Side-chain variants of a minibinder against glycine cleavage system H protein

The starting design is a 63-residue minibinder that lays two helices against the glycine cleavage system H protein from Stramenopiles. All structures and effects on binding described here are computed estimates, presumably reasonable, and none has been measured.

Target sequence: MSLASICRIPNLPHNVLRHRQHVKKFAKCVSAKNLPFGAFFSTYYTPQHEYIKVEGKVGTIGITDFAQNSLGDVVYVELPSVGETFSKGDVFGAVESVKTASDTFTPVTGKVEAINEQLTENSHLVNEDAMNKGWFIKISVDDPTDLEDLMDEASYQKHCENEEH

Starting design: SNEREARIRDLKYRLRRLEKKIRKKIRKLREAGSPEERAKYIRKIKMIIKVMILLIRILKELQ

This is the structural model for those sequences.
Amino acid sequence: MSLASICRIPNLPHNVLRHRQHVKKFAKCVSAKNLPFGAFFSTYYTPQHEYIKVEGKVGTIGITDFAQNSLGDVVYVELPSVGETFSKGDVFGAVESVKTASDTFTPVTGKVEAINEQLTENSHLVNEDAMNKGWFIKISVDDPTDLEDLMDEASYQKHCENEEH
Amino acid sequence: SNEREARIRDLKYRLRRLEKKIRKKIRKLREAGSPEERAKYIRKIKMIIKVMILLIRILKELQ
Repeated sequence: MSLASICRIPNLPHNVLRHRQHVKKFAKCVSAKNLPFGAFFSTYYTPQHEYIKVEGKVGTIGITDFAQNSLGDVVYVELPSVGETFSKGDVFGAVESVKTASDTFTPVTGKVEAINEQLTENSHLVNEDAMNKGWFIKISVDDPTDLEDLMDEASYQKHCENEEH
Repeated sequence: SNEREARIRDLKYRLRRLEKKIRKKIRKLREAGSPEERAKYIRKIKMIIKVMILLIRILKELQ
């Protein structure tokens, strides 16, 4: 079996790799167009290890697996009230672990539309499933240009690698 | 040691910060207009108290 046989998946690997910036952009666009209604997110990250999953005009914010691993066992999550408004970079909550505490910062300006009420008594969800069940708040994305200076997945992974050194 | 003393200072700071959060939630509890809102603040206060008890235990072991 030759590498030519494996690489015969038509039209994509080399074309995608010609321009790294375009490759990332095309992959996001293709994924968004080809997914069922409401099933796909654009995910952005802060240097402080918050994520925001943006679907339409709403972003779901939490902390990453890198962050929950660094914090250790999460014992309490402080969340805002629904209807509260924040500016990009504001503290919206906090995480208390056995080892330490950390504030959480919103990557976008907006109004809190929902909070994860499960975290009041099930803070361990932050450790067990940070990116899905362990979400913190849903916030309106009032100004989409707030997303422009956030990290994508590849940039965030590089940021994490640099912090480990 | 300096690390032990820094850990003690951090624990005391966290405890003071949590006490302020409890005081704020007690105020919100008094202002709440429904049993559901009151129950929510009571649950939050209970969880903070559990954290404070844990931190106090750790603090005693370091002292």

On the binder's first helix, Arg14 forms a salt bridge with target Glu96, hydrogen bonds to the backbone of target Ser97 and Thr100, and rests against Thr100 and Ala101. Binder Leu18 also lies against Glu96, while Arg17 and Lys25 pair with target Asp103 and Glu78, respectively. On the second helix, Lys40 pairs with target Glu117 and Arg43 leans on target Glu121. Binder Met47 covers target Tyr76 and Thr120, Ile48 meets the same tyrosine, and Val51 meets target Val75.

All mutations are in the binder. Each variant is built on and compared with the best design so far, called the reference, which is initially the starting design.

The p.Lys44Arg + p.Leu54Phe variant shows poorer predicted binding. Lys44 only grazes target Tyr76 and Thr120, whereas arginine forms a salt bridge with target Glu117. Phe54 settles against target Val98, which leucine merely brushes. These apparent gains do not explain the loss.

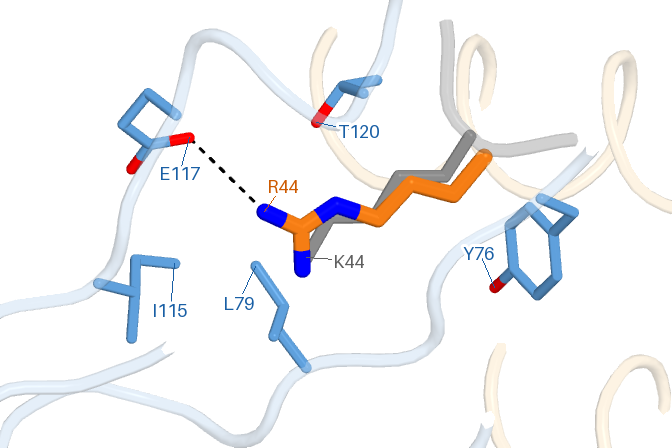
The p.Lys44Arg site, with the old side chain in gray, the new one in orange, and target Tyr76, Leu79, Ile115, Glu117 and Thr120 in blue. In every panel, a dashed line is a polar contact in that particular model; the text counts only contacts that most of the models share.

After p.Arg14Tyr + p.Leu18Gly, the binder is expected to show a large loss in affinity. It cannot be placed reliably on the target, so its new contacts are unknown. Tyrosine lacks the charge that pairs Arg14 with target Glu96, and glycine both removes the leucine's packing and tends to destabilize helices, so either mutation could be responsible.

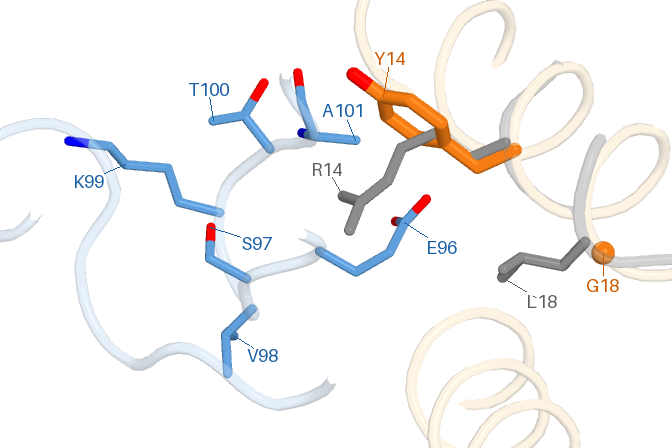
The p.Arg14Tyr + p.Leu18Gly variant laid onto the reference pose, beside target Glu96 to Ala101.

Carrying p.Met47Glu + p.Ile48Thr, the binder forms a weaker modelled interaction than the reference does. Glu47 keeps the methionine's contact with target Tyr76 but loses Thr120, and Thr48 hardly reaches the tyrosine. Elsewhere, binder Arg17, Lys40 and Lys44 gain polar contacts with target Glu96, Ser81 and the Leu79 backbone, respectively. These apparently fail to compensate for the thinner nonpolar cover around Tyr76.

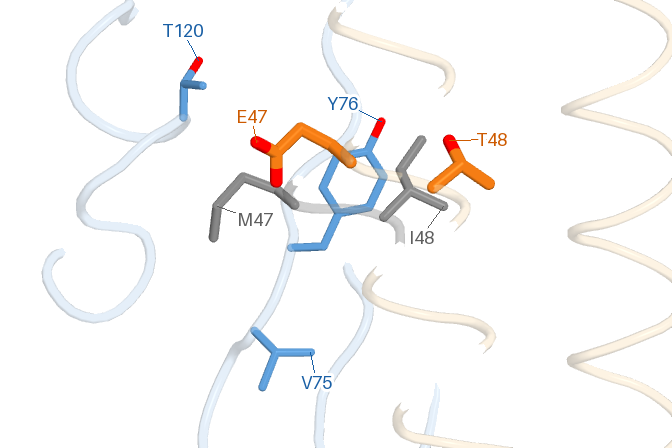
The p.Met47Glu + p.Ile48Thr sites with target Val75, Tyr76 and Thr120.

For this binder, p.Arg9Ala + p.Met47Glu is predicted to be roughly neutral, and the reference is kept. Position 9 has no lasting target contact with either side chain. Glu47 here retains packing against both target Tyr76 and Thr120, although it approaches the like charge of target Glu121. This suggests that the preceding loss owes more to Thr48, or to the combination, than to Glu47 alone.

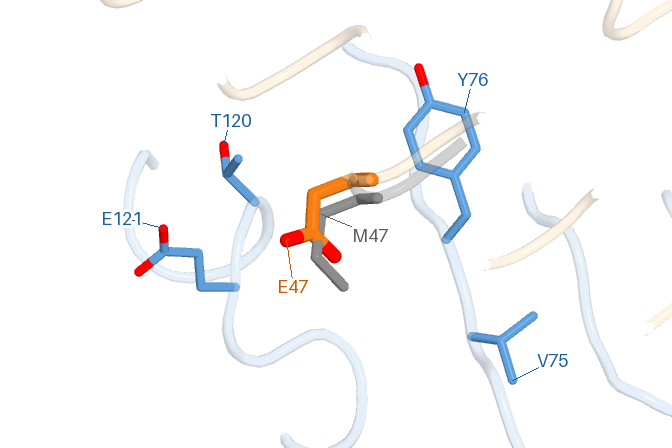
The p.Met47Glu site with target Val75, Tyr76, Thr120 and Glu121.

The binder bearing p.Arg17Lys + p.Ile48Phe is predicted to engage the target far less tightly than the reference does. No dependable bound arrangement emerges. Lysine keeps the charge of Arg17 but may not reproduce its reach to target Asp103, while phenylalanine may be too bulky for the place Ile48 occupies against target Tyr76.

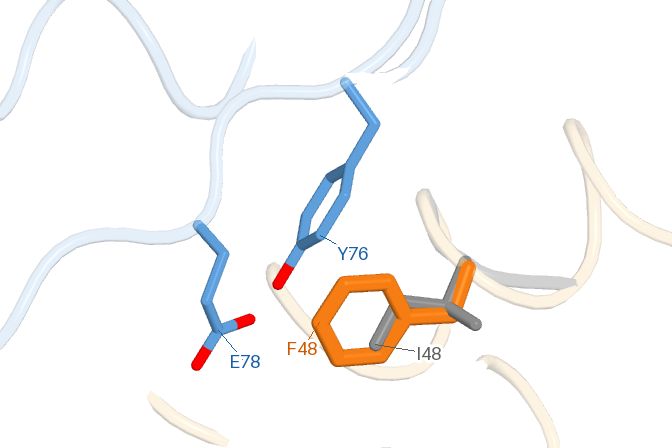
The p.Ile48Phe site laid onto the reference pose, with target Tyr76 and Glu78.

The pair p.Arg14Glu + p.Lys44Arg leaves the design a much weaker binder in the prediction, with no well-defined position on the target. Glu14 would put a negative charge beside target Glu96, the former partner of Arg14, making repulsion a likely cause. Arg44 has already appeared with a smaller loss, although its own share is not isolated.

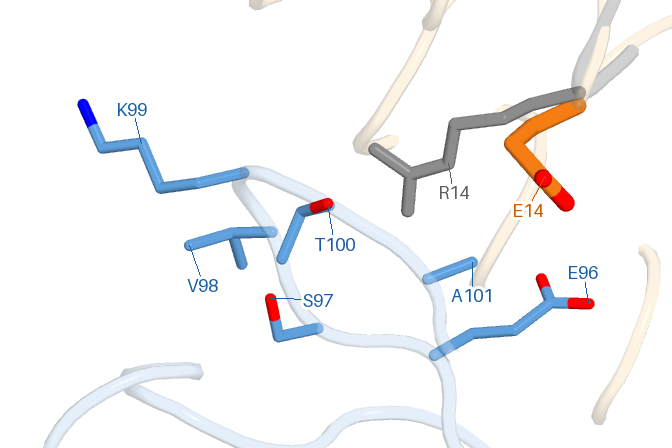
The p.Arg14Glu site with target Glu96 to Ala101.

The p.Arg17His + p.Lys44Thr variant shows much poorer computed binding. Histidine, shorter and mostly uncharged, loses the salt bridge to target Asp103 and finds no replacement. Thr44 retains only a glancing contact with target Tyr76, and binder Met47 comes away from target Thr120. The loss may therefore involve both helices.

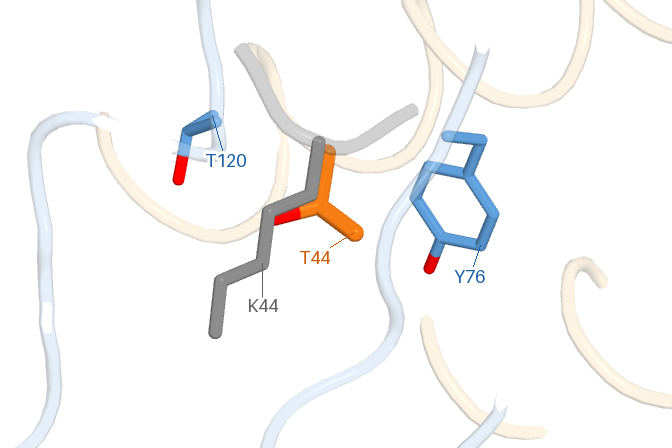
The p.Lys44Thr site with target Tyr76 and Thr120.

After p.Leu18Tyr + p.Ile58Leu, predicted affinity falls far below that of the reference, and the binder's placement becomes uncertain. In the reference, Leu18 lies against target Glu96, whereas Ile58 only skims target Val98. Crowding by the large tyrosine is a plausible cause, though an effect at position 58 cannot be excluded.

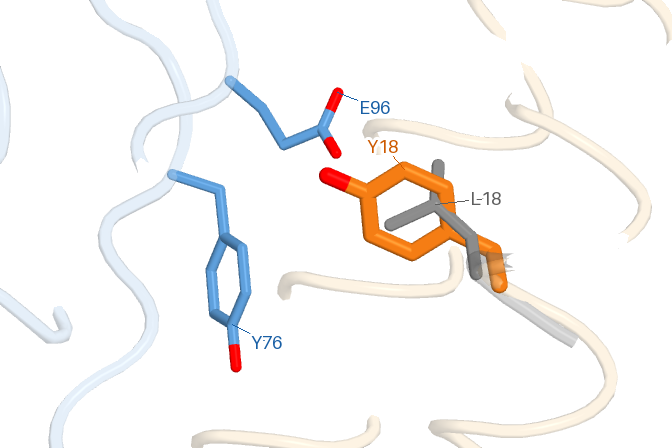
The p.Leu18Tyr site laid onto the reference pose, with target Tyr76 and Glu96.

Carrying p.Arg14Gln + p.Leu55Val, the binder is expected to form a far weaker interaction. The prediction does not settle on a complex. Leu55 has no persistent target contact to lose, which directs suspicion to position 14. Glutamine can donate hydrogen bonds, but it is shorter than arginine and cannot form a salt bridge with target Glu96.

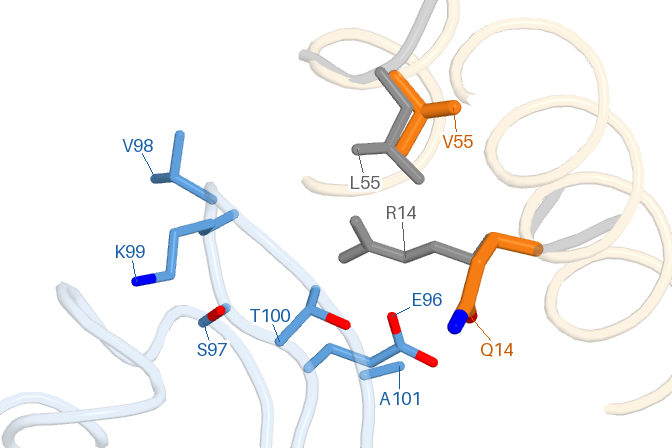
The p.Arg14Gln + p.Leu55Val variant laid onto the reference pose, beside target Glu96 to Ala101.

For this binder, p.Arg7Val + p.Tyr41Ala greatly hinders predicted binding. Neither Arg7 nor Val7 holds a steady contact, and Ala41 gives up only the tyrosine's light touch on target Ser81. Such small contact changes do not account for so large a loss.

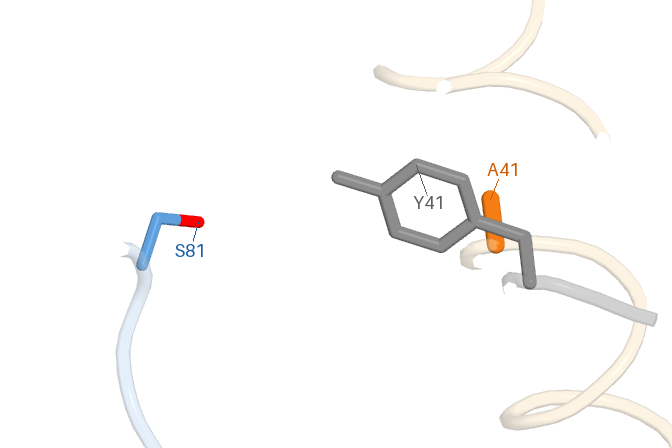
The p.Tyr41Ala site with target Ser81.

The binder bearing p.Leu18Phe + p.Met47His is modelled as engaging the target less tightly than the reference does. Phe18 keeps the contact with target Glu96 and adds one with Tyr76. His47 stays against that tyrosine and hydrogen bonds to the backbone of target Val75, but leaves target Thr120. The rigid rings may fit less comfortably than the aliphatic side chains they replace.

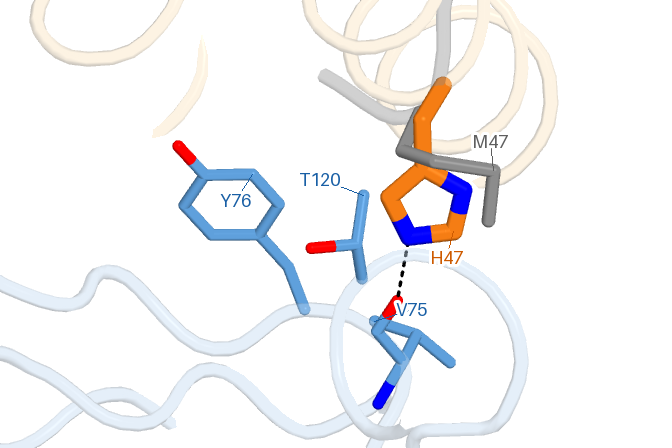
The p.Met47His site with target Val75, Tyr76 and Thr120.

The pair p.Leu18Met + p.Leu55Phe leaves the design a stronger predicted binder, and this variant becomes the reference. Met18 lies against target Tyr76 as well as Glu96. Phe55 lightly touches target Glu96 and Ser97, where leucine made no lasting contact, and binder Arg7 gains a hydrogen bond to the backbone of target Lys99. Fuller packing around Glu96 may underlie the gain, but neither mutation can be credited alone.

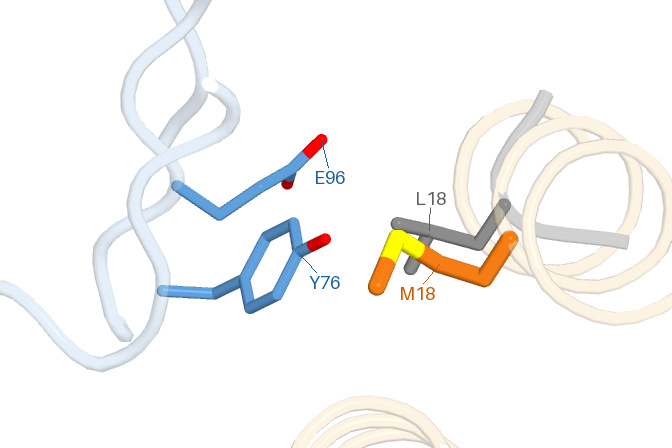
The p.Leu18Met site with target Tyr76 and Glu96.

The p.Asp10Glu + p.Ile58Glu variant shows poorer predicted binding than this new reference. Glu10 just reaches target Lys99 and Thr100, which aspartate does not, while Glu58 loses the isoleucine's slight contact with target Val98. The contact changes are minor, but added negative charge may be unfavorable near a largely acidic site.

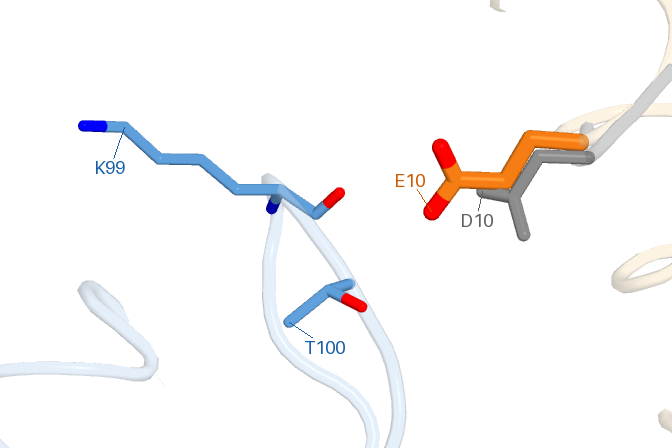
The p.Asp10Glu site with target Lys99 and Thr100.

After p.Arg17Asn + p.Leu54Ile, the binder is expected to lose affinity. In the current reference, Arg17 only brushes target Glu96, Ala101 and Asp103, and Leu54 skims target Val75 and Val98. Neither replacement keeps these contacts, and binder Met18 loses its packing against target Tyr76. Even a loosely placed arginine may contribute by attracting nearby carboxylates.

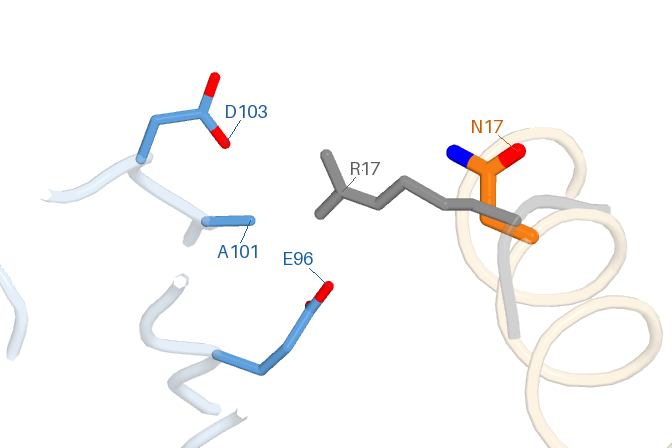
The p.Arg17Asn site with target Glu96, Ala101 and Asp103.

Carrying p.Met18Val + p.Leu54Val, the binder forms a much weaker computed interaction and has no reliable bound position. Valine is probably too short to span target Tyr76 and Glu96 as Met18 does, or to reach target Val75 and Val98 from position 54. Its branching close to the backbone also suits helices poorly.

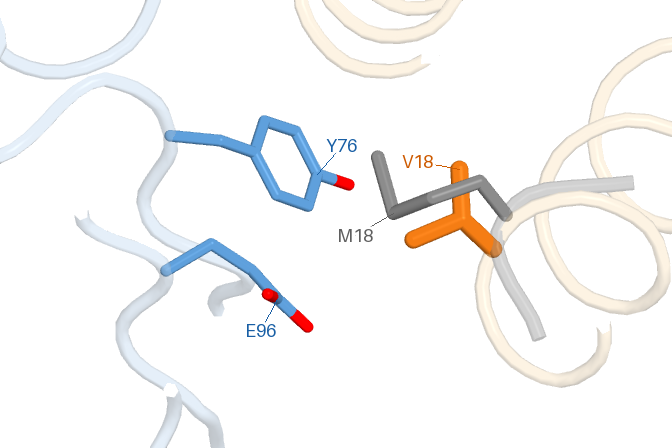
The p.Met18Val site with target Tyr76 and Glu96.

For this binder, p.Met47Phe + p.Leu54Phe severely hinders modelled binding, leaving no trustworthy complex to inspect. In the reference, Met47 rests on target Thr120 and Leu54 lies at the edge of target Val75 and Val98. Aromatic rings at both positions might hold the second helix away from the surface. Both variants containing Phe54 fare worse, though each carries another mutation.

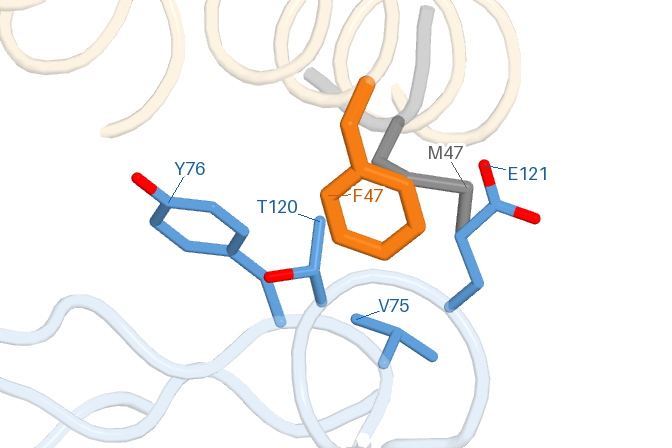
The p.Met47Phe site with target Val75, Tyr76, Thr120 and Glu121.

The binder bearing p.Arg17Val + p.Lys21Ala is predicted to engage the target far less tightly, and its placement is unresolved. The original contacts are light, with Arg17 near target Glu96, Ala101 and Asp103, and Lys21 near target Tyr76 and Glu78. Removing two positive charges opposite this acidic patch may matter more than those contacts suggest.

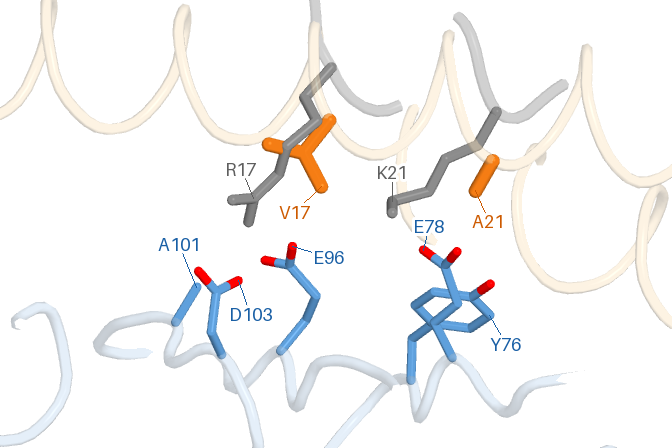
The p.Arg17Val + p.Lys21Ala sites with target Tyr76, Glu78, Glu96, Ala101 and Asp103.

The pair p.Arg14Lys + p.Arg17Phe is expected to leave the design a far weaker binder. No convincing bound structure results. Lys14 preserves the charge but lacks the branched guanidinium group that probably lets arginine hold target Glu96 and the adjoining backbone together. Phe17 also removes a positive charge near target Asp103, so the two effects cannot be separated.

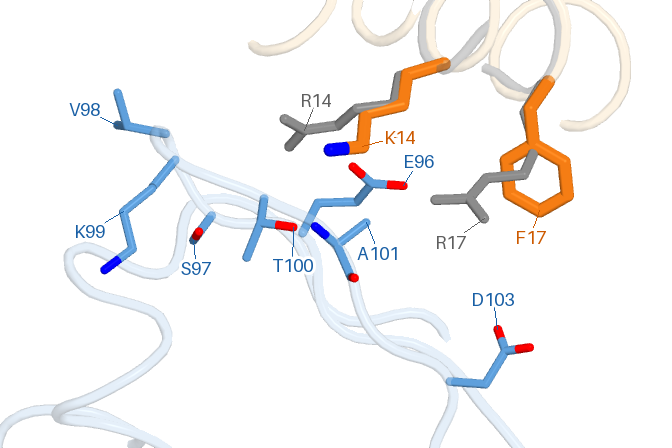
The p.Arg14Lys + p.Arg17Phe variant laid onto the reference pose, beside target Glu96 to Ala101 and Asp103.

The p.Met18Leu + p.Lys21Arg variant shows better predicted binding and becomes the reference. The restored Leu18 only grazes target Tyr76, giving up the methionine's packing there and at Glu96. Arg21, however, lies against target Glu78 and forms a salt bridge with Glu96, where lysine made only faint contacts with Tyr76 and Glu78. Binder Lys44 also gains a salt bridge with target Glu117. The added charge pairing plausibly outweighs the reduced packing.

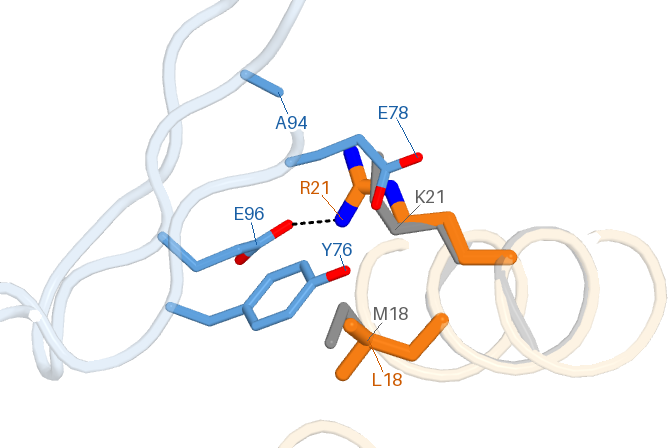
The p.Met18Leu + p.Lys21Arg sites, with the previous binder laid onto the new pose beside target Tyr76, Glu78, Ala94 and Glu96.

This variant is the best of the series. Because position 18 has returned to leucine, it differs from the start only by p.Lys21Arg + p.Leu55Phe, yet it is predicted to bind far better, and its interface is modelled with confidence.

Final design: SNEREARIRDLKYRLRRLEKRIRKKIRKLREAGSPEERAKYIRKIKMIIKVMILFIRILKELQ

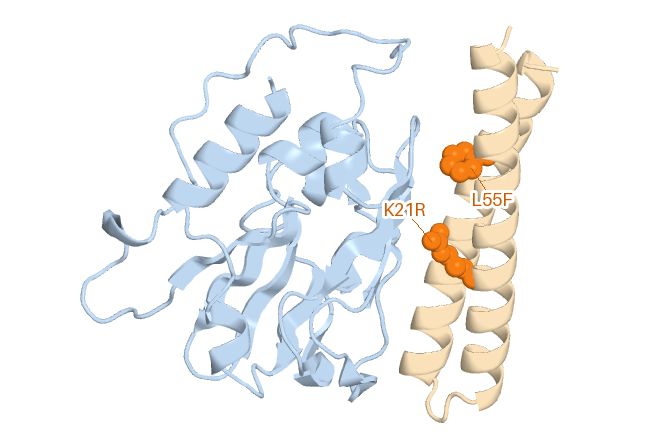
The whole final complex, with the target in pale blue, the binder in pale orange and the side chains that differ from the start as orange spheres.

The predictions favor a binder that meets this target's acidic surface with long, positively charged side chains. On the first helix, they favor arginine at position 14, where it holds target Glu96 and the backbone of Ser97 and Thr100, and at position 17, opposite target Asp103. Every variant replacing either fares worse, although always alongside a second mutation. Binder Arg21 and Lys25 extend this network across target Glu96 and Glu78, and Arg7 reaches the backbone of target Val98 and Lys99. On the second helix, Lys40 and Lys44 pair with target Glu117, while Arg43 rests against target Glu121.

Among these charges, the predictions favor medium-sized nonpolar side chains: binder Ile48 against target Tyr76, Val51 against target Val75, Met47 against target Thr120, and leucine or methionine at position 18. Position 47 appears to tolerate glutamate in one pairing, and Phe55 is present in both improved designs. The changes to avoid, with the caution that all are tested in pairs, are removal of positive charge opposite the acidic patch, aromatic rings at binder positions 18, 47, 48 and 54, and smaller side chains at 18, 48 and 54. Binder Arg7 and Tyr41 are also best retained, since replacing them together carries a large predicted cost despite their sparse contacts in the starting design.